Tuning a nanobody against a HigA2-like helix-turn-helix domain-containing protein

This site on the HigA2-like helix-turn-helix domain-containing protein poses a mixed chemical problem. A helix lies beside strands, so a binder must negotiate exposed backbone, nonpolar side chains, and lysines and arginines that combine greasy stems with charged tips.

Target sequence: MASAVKKLKCGTSMERALNKRAADKVCDGVKKRLRNAIVAEIADKGYTNSEVCSMTCVPSSRVRELKEKQGDGFQLETLLRMAITLKLDVEMVAFWNHDVIKARVKIS

Starting nanobody sequence: EVQLVESGGGLVQPGGSLRLSCAASGRTYNVDAMAWYRQAPGKGRELVAGITGGGSTYYADSVKGRFTISRDNAKNTLYLQMNSLRPEDTAVYYCAASSWIGDDPEIFGEKEMDYWGQGTLVTVSS

In silico complex, binder last:
């Protein structure tokens, strides 16, 4: 396949910054929802930090931090893994609609 | 999963005020945007006011300056303060909530709302 590939243009510097901000905002919202669902599940089931550690492979001190700091310093992958290992069902959708990113997260 | 229960409806004279409340319960962490809709007899349901998870507010032109939407996240409660009420404000008012994340007003489309209350009647009459 001899390439007629032209380098794709990046958007303008402003366009890239705006798109990054929009994506970061969505990612932050997703992280907050995962954190809130994890904390709610821990409370509902009465798990100790040690029990959460055993289930999720996240150190007990980090579990305490999650409860106290709204998930600041947790990566999205870690929060998703915690939710899955706590057996929460996670449905996630993200897509562009007219130039706006829409995202939806339902956790049950 | 998420239950919404409205309260505060009733009969009020033109020019009066009324405050609607909507209590959310259940898996409230799935809720981001919340809104008030209304449906007058024989009419379709229309957006009155919306508030995003980030706190941005939106109002229908017909209520702008008279109605104020607010929420108390600690109590999982949505409010609508309705001032200077008019007979054309008579309707069943519905609380709605969405799991969509964002500040774009498109999230207040009726079909974008995942959860609905049963409604509370507001009658504005002499």
């Amino acid at each position: 396949m001899a390439s007629a590939v032209k380098k794709l243009k990046c958007g303008t510097s402003m366009e890239r910054a705006l798109n990054k901000r929009a994506a970061d905002k969505v990612c932050d919202g997703v992280k907050k929802r995962l954190r809130n669902a994890i904390v709610a599940e821990i409370a509902d089931k009465g798990y100790t930090n040690s029990e959460v550690c055993s289930m999720t492979c996240v150190p007990s001190s980090r579990v305490r931090e999650l409860k106290e700091k709204q998930g600041d310093g947790f990566q999205l992958e870690t929060l998703l893994r915690m939710a899955i290992t706590l057996k929460l069902d996670v449905e996630m959708v993200a897509f562009w609609n007219h130039d706006v990113i829409k995202a939806r997260v339902k956790i049950s | 999963e998420v239950q919404l229960v409205e309260s505060g409806g009733g009969l009020v004279q033109p020019g009066g005020s009324l405050r609607l409340s909507c209590a959310a319960s259940g898996r409230t962490y799935n809720v981001d945007a919340m809104a008030w809709y209304r449906q007058a007899p024989g009419k379709g349901r229309e957006l009155v006011a919306g508030i995003t998870g980030g706190g941005s507010t939106y109002y229908a032109d017909s209520v702008k300056g008279r109605f104020t939407i607010s929420r108390d996240n600690a109590k999982n409660t949505l409010y609508l303060q309705m001032n200077s009420l008019r007979p054309e404000d008579t309707a069943v008012y519905y609380c709605a909530a969405s799991s969509w994340i964002g500040d774009d007003p498109e999230i207040f489309g009726e079909k974008e709302m995942d959860y609905w209350g049963q409604g509370t009647l507001v009658t504005v009459s002499s």

All structures and outcomes here are computed predictions rather than experimental measurements. Numbering is sequential along each chain and follows no antibody scheme. Each round edits the incumbent, meaning the best design so far, and residues belong to the binder unless marked as the target's.

What happens when R27W puts an aromatic side chain in CDR1?

Result: The edit is predicted to be deleterious, and R27 stays. Both arginine and tryptophan rest against target S108, so the contacts do not explain the difference.

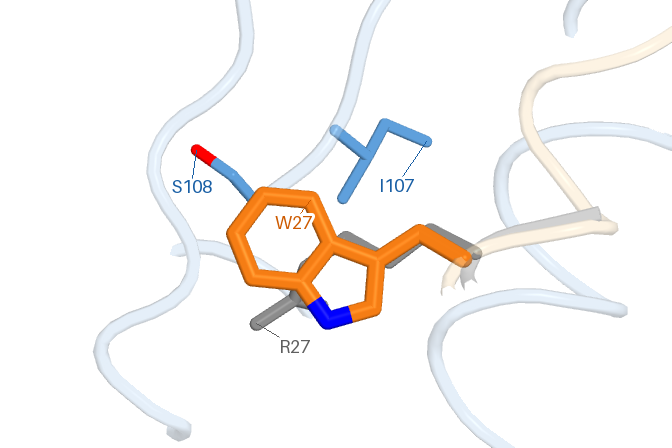
R27W near target I107 and S108, with the old side chain in gray, the new one in orange and target residues in blue. The close-ups each come from a single predicted structure, whose polar contacts are dashed; the description keeps to bonds found in a majority of the models.

How does the design respond to A33D in CDR1 with G109K in CDR3?

Result: The prediction is neutral, and the incumbent stands. Neither position holds a lasting contact with the target before or after. Elsewhere, added packing against target A103 and K25 accompanies lost contacts with target K106.

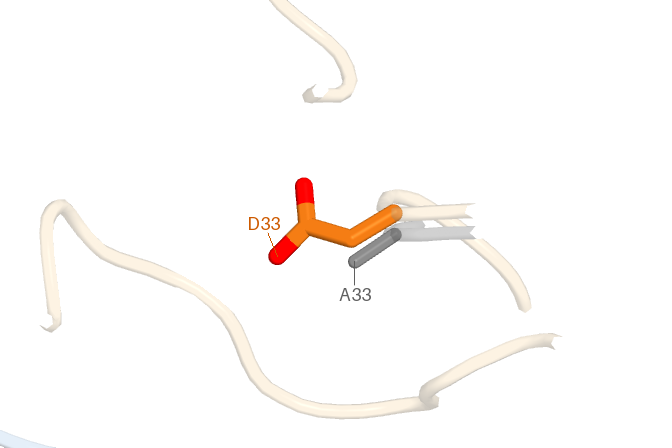
A33D, with no target residue close enough to be drawn.

What does E112G do in CDR3?

Result: It is predicted to be neutral and is not adopted. Glycine gives up the salt bridge to target K102, and D114 loses its bridge to target K106. These charge pairs appear dispensable in the starting design.

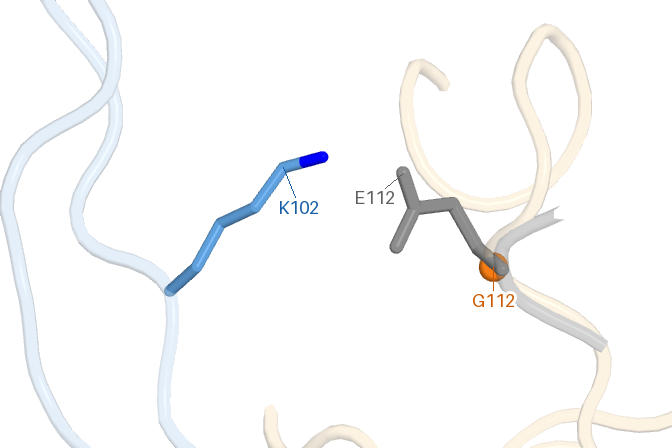
E112G beside target K102.

What is the effect of I101V in CDR3?

Result: This is predicted to be deleterious, so I101 remains. Isoleucine fits against target G29, V30 and R33 on the helix and target V105 on the strand. Valine keeps the backbone hydrogen bond to target A103 but packs only against target G29 and A103. It is probably too short to fill the space between helix and strand.

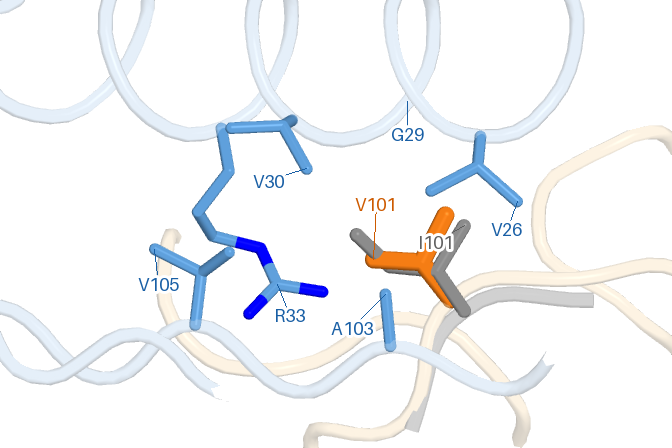
I101V among target V26, G29, V30, R33, A103 and V105.

How do Y58N in CDR2 and W100I in CDR3 fare together?

Result: The pair is predicted to be beneficial, and both edits enter the incumbent. Position 58 makes no stable target contact in either form. I100 keeps tryptophan's packing against target K102 and R104 while giving up target F95 and A103. Meanwhile, S99 gains a hydrogen bond between its backbone and that of target V105, and D104 gains packing and a salt bridge with target K102. The smaller, beta-branched residue may help the loop settle along the strand, though neither edit is tested alone.

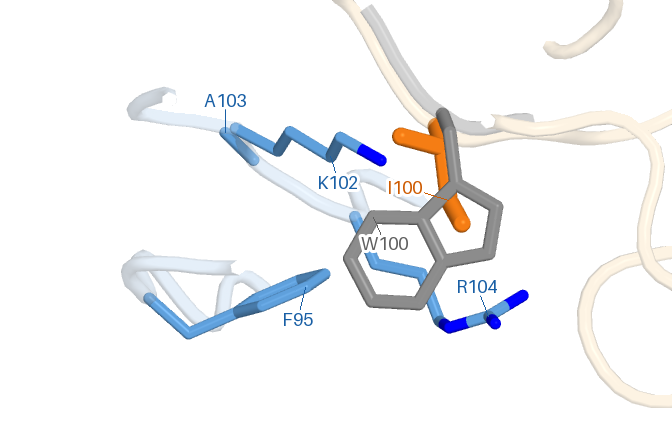
W100I beside target F95, K102, A103 and R104.

What follows from G53D in CDR2 together with I100W?

Result: The combination is predicted to be deleterious and is dropped. D53 forms a new salt bridge with target K32, and W100 reaches target V93, F95 and A103. However, S99 loses its backbone bond to target V105, and D104 lets go of target K102. This mirrors the previous round and suggests that those interactions matter more than broad aromatic coverage, although G53D may contribute.

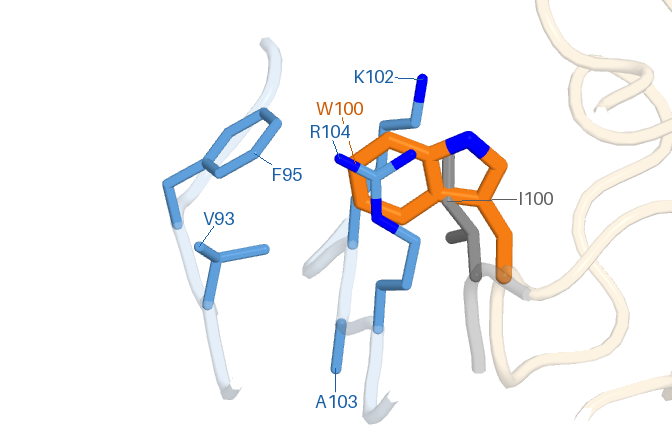
I100W beside target V93, F95, K102, A103 and R104.

What happens when CDR3 receives E106H and E112P?

Result: Together they are predicted to be beneficial, and both are carried forward. Where E106 only grazes target K102, H106 lies against target H98. Proline trades the salt bridge that E112 now makes with target R104 for a faint contact. E110 also engages target H98, and Y29 gains a hydrogen bond to the backbone of target I107. The new contacts may outweigh the lost bridge, but the credit cannot be divided between the edits.

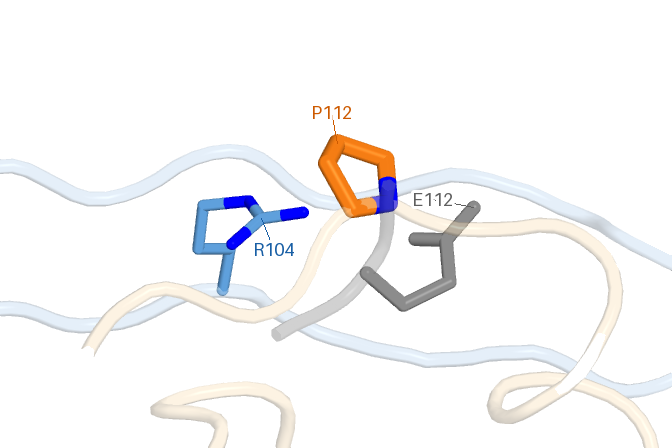
E112P beside target R104.

How does the incumbent take I101W with P112T?

Result: The prediction is strongly deleterious, and neither edit is kept. Position 112 still only brushes target R104. W101 retains isoleucine's contacts and adds packing against target V26, A103 and R104, but Y29 loses its hydrogen bonds to target R33 and I107 and its packing against target N36. The bulky ring may displace CDR1, and removing proline may also loosen CDR3.

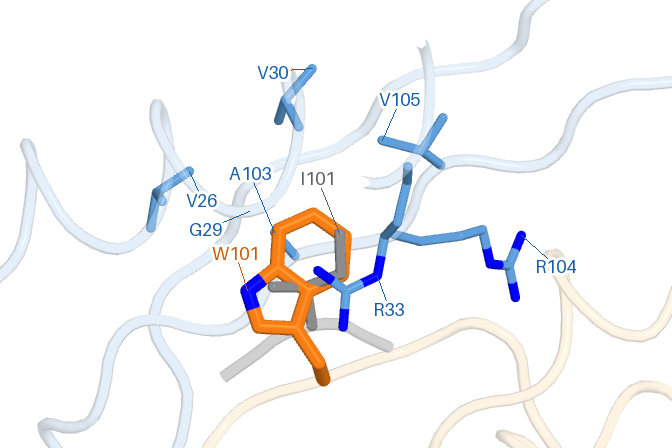
I101W among target V26, G29, V30, R33, A103, R104 and V105.

What do Y29F and N30D do in CDR1?

Result: They are predicted to be strongly deleterious and are discarded. In the incumbent, both Y29 and N30 hydrogen bond to target R33 and to the backbone of target I107. The variant cannot be placed reliably on the target, so its contacts are unknown. Each edit removes a side-chain hydrogen bond donor, which is a plausible cause.

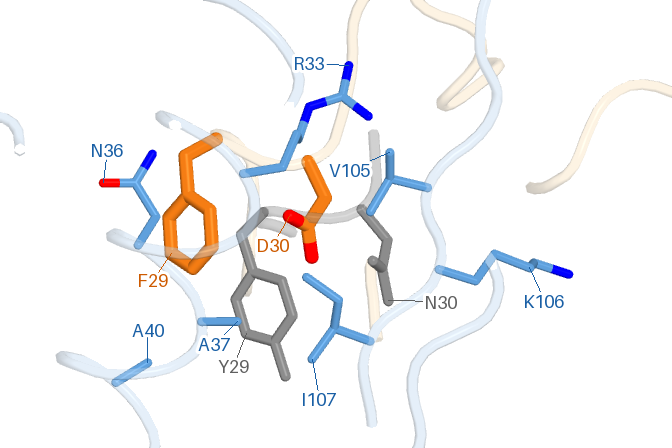
Y29F and N30D near target R33, N36, A37, A40, K106 and I107.

What comes of D104Y in CDR3?

Result: This single edit is predicted to be strongly deleterious, so D104 stays. Tyrosine still lies against target V100 and K102 but cannot form the salt bridge to that lysine. Other losses include H106's contact with target H98 and Y29's hydrogen bond to target I107. A small acid seems to suit this spot much better than a large neutral ring.

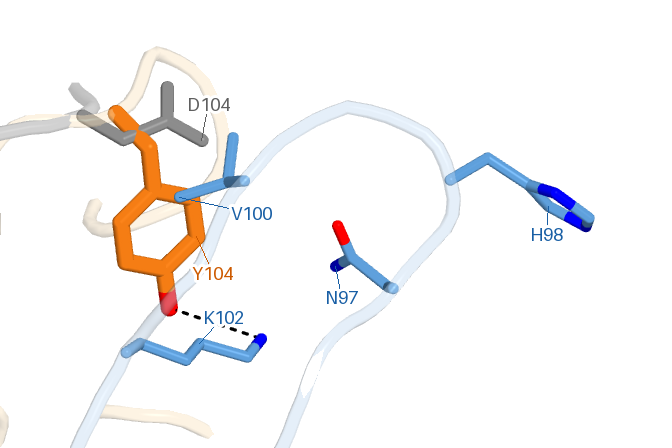
D104Y near target N97, H98, V100 and K102.

How does Y29Q fare alongside S99L?

Result: The pair is predicted to be strongly deleterious and is set aside. Y29 packs against target N36, A37, A40 and I107, whereas glutamine merely skims the helix. L99 preserves serine's backbone bonds and adds packing against target R104, while D104 and H106 slip away from target V100 and H98, respectively. Losing the aromatic ring is a likely cause, but leucine's bulk cannot be excluded.

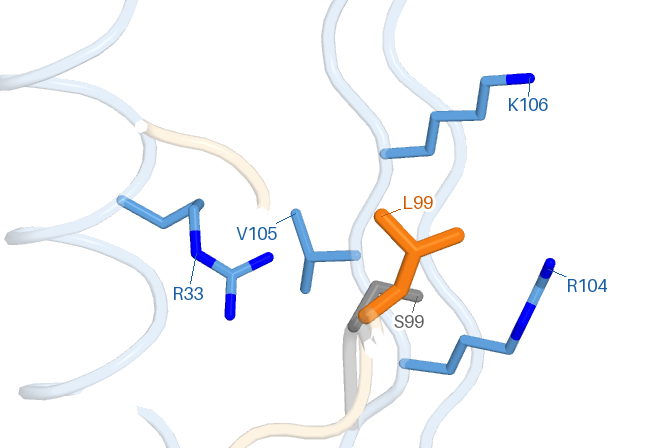
S99L near target R33, R104, V105 and K106.

What if N30D is combined with A33N?

Result: A strongly deleterious effect is predicted, and the incumbent is unchanged. N30 ordinarily rests against target K106 and bonds to the backbone of target I107, while A33 has no persistent partner. The variant has no trustworthy modelled position, so there are no new contacts to interpret.

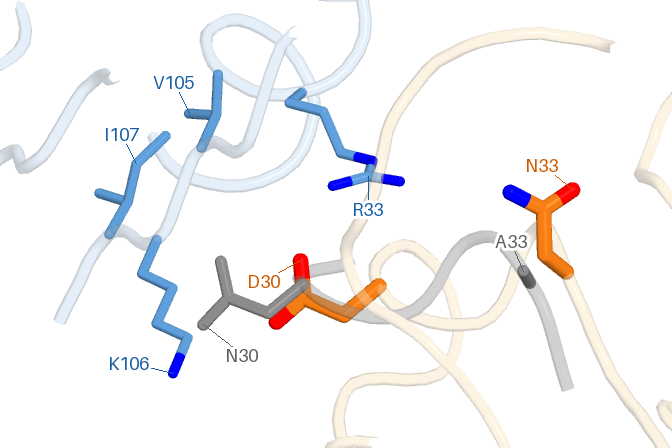
N30D and A33N near target R33, V105, K106 and I107.

What if N30D is combined with R27L?

Result: This is also predicted to be strongly deleterious and is not retained. L27 loses contact with target S108. D30 forms a salt bridge with target R33 but gives up the bond to the backbone of target I107. Y29 separates from target I107 too, and S99 loses its bond to target V105. Every variant containing N30D fares badly, suggesting that asparagine's donor amide matters more than a charge pair, although the edit never appears alone.

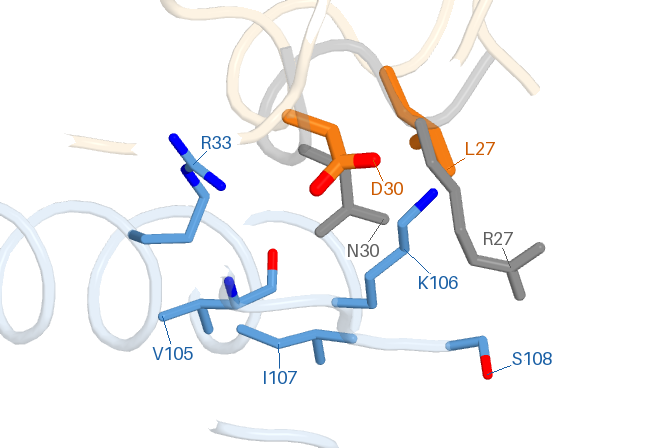
N30D and R27L near target R33, V105, K106, I107 and S108.

How does D114F affect the end of CDR3?

Result: It is predicted to be strongly deleterious, and D114 remains. Aspartate forms salt bridges with target R104 and K106. Phenylalanine touches both but offsets neither charge, which probably accounts for much of the penalty.

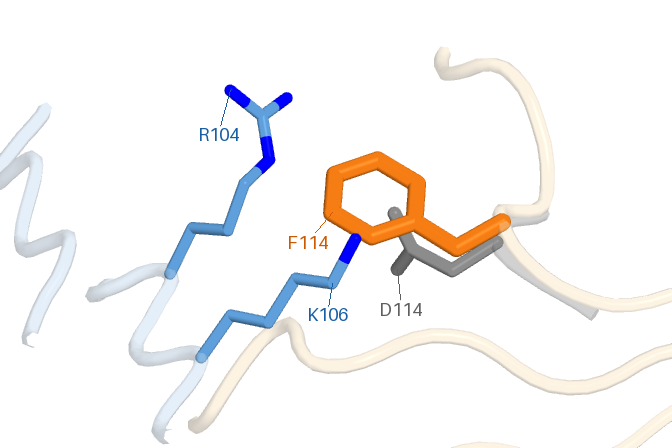
D114F beside target R104 and K106.

What does the charge reversal K111E do in CDR3?

Result: The edit is predicted to be beneficial and joins the incumbent. K111 lies against target F95 and N97. Glutamate keeps the contact with target F95 and adds a salt bridge to target R104, plausibly replacing repulsion with attraction. The gain comes even though Y29 loses its hydrogen bond to target I107.

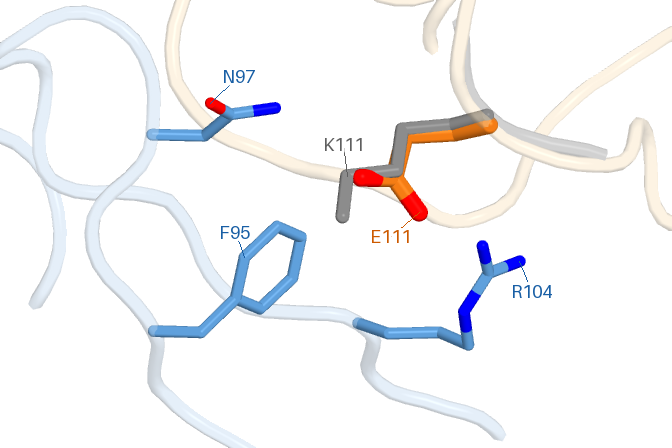
K111E near target F95, N97 and R104.

What happens with R27K and Y29H in CDR1?

Result: The pair is predicted to be deleterious, and the incumbent holds. K27 still touches target S108. H29 keeps contact with target R33, N36 and A37 and bonds to the backbone of target I107, but no longer packs against target A40 or I107. The smaller ring may cover the surface less well, though the lysine could share responsibility.

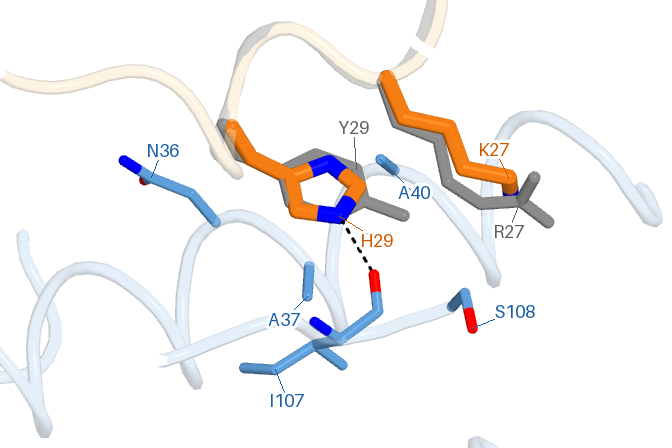
Y29H and R27K near target N36, A37, A40, I107 and S108.

The best design overall carries Y58N, W100I, E106H, K111E and E112P. It is predicted to be far better than the start, and its interface is modelled with confidence.

Final sequence: EVQLVESGGGLVQPGGSLRLSCAASGRTYNVDAMAWYRQAPGKGRELVAGITGGGSTNYADSVKGRFTISRDNAKNTLYLQMNSLRPEDTAVYYCAASSIIGDDPHIFGEEPMDYWGQGTLVTVSS

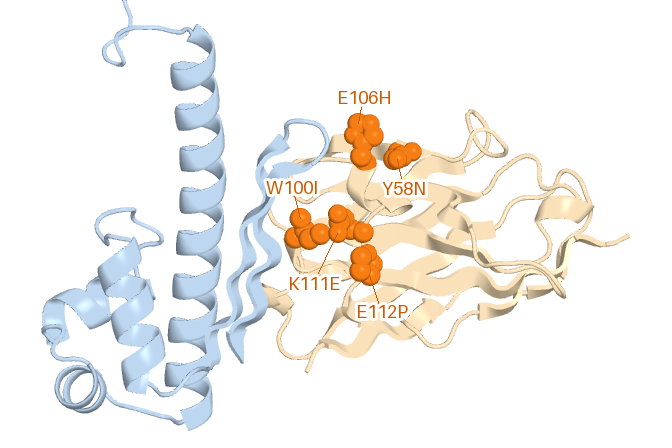
The whole final complex, with the target in pale blue, the binder in pale orange and side chains that differ from the start as orange spheres.

What does this target want from a binder? In CDR1, the predictions favor arginine at 27 beside target S108, tyrosine at 29 across the helix, and asparagine at 30 bonding to the backbone of target I107. The evidence for positions 29 and 30 comes only from paired edits.

In CDR3, they favor a compact stretch that pairs with the target strand. S99 and I101 make backbone bonds to target V105 and A103, I100 lies over target K102 and R104, and I101 fills the space next to the helix. Acids at 104, 111 and 114 meet the basic row of target K102, R104 and K106. Histidine at 106, against target H98, is favored together with proline at 112.

The predictions argue against shortening I101 or putting aromatics in place of R27, D104 or D114. They also disfavor combinations that bring tryptophan to 100 or 101, aspartate to 30, or phenylalanine, glutamine or histidine to 29. Extra packing or a new salt bridge is no guarantee of improvement, especially when it costs the backbone pairing with the strand or the hold of CDR1 on the helix.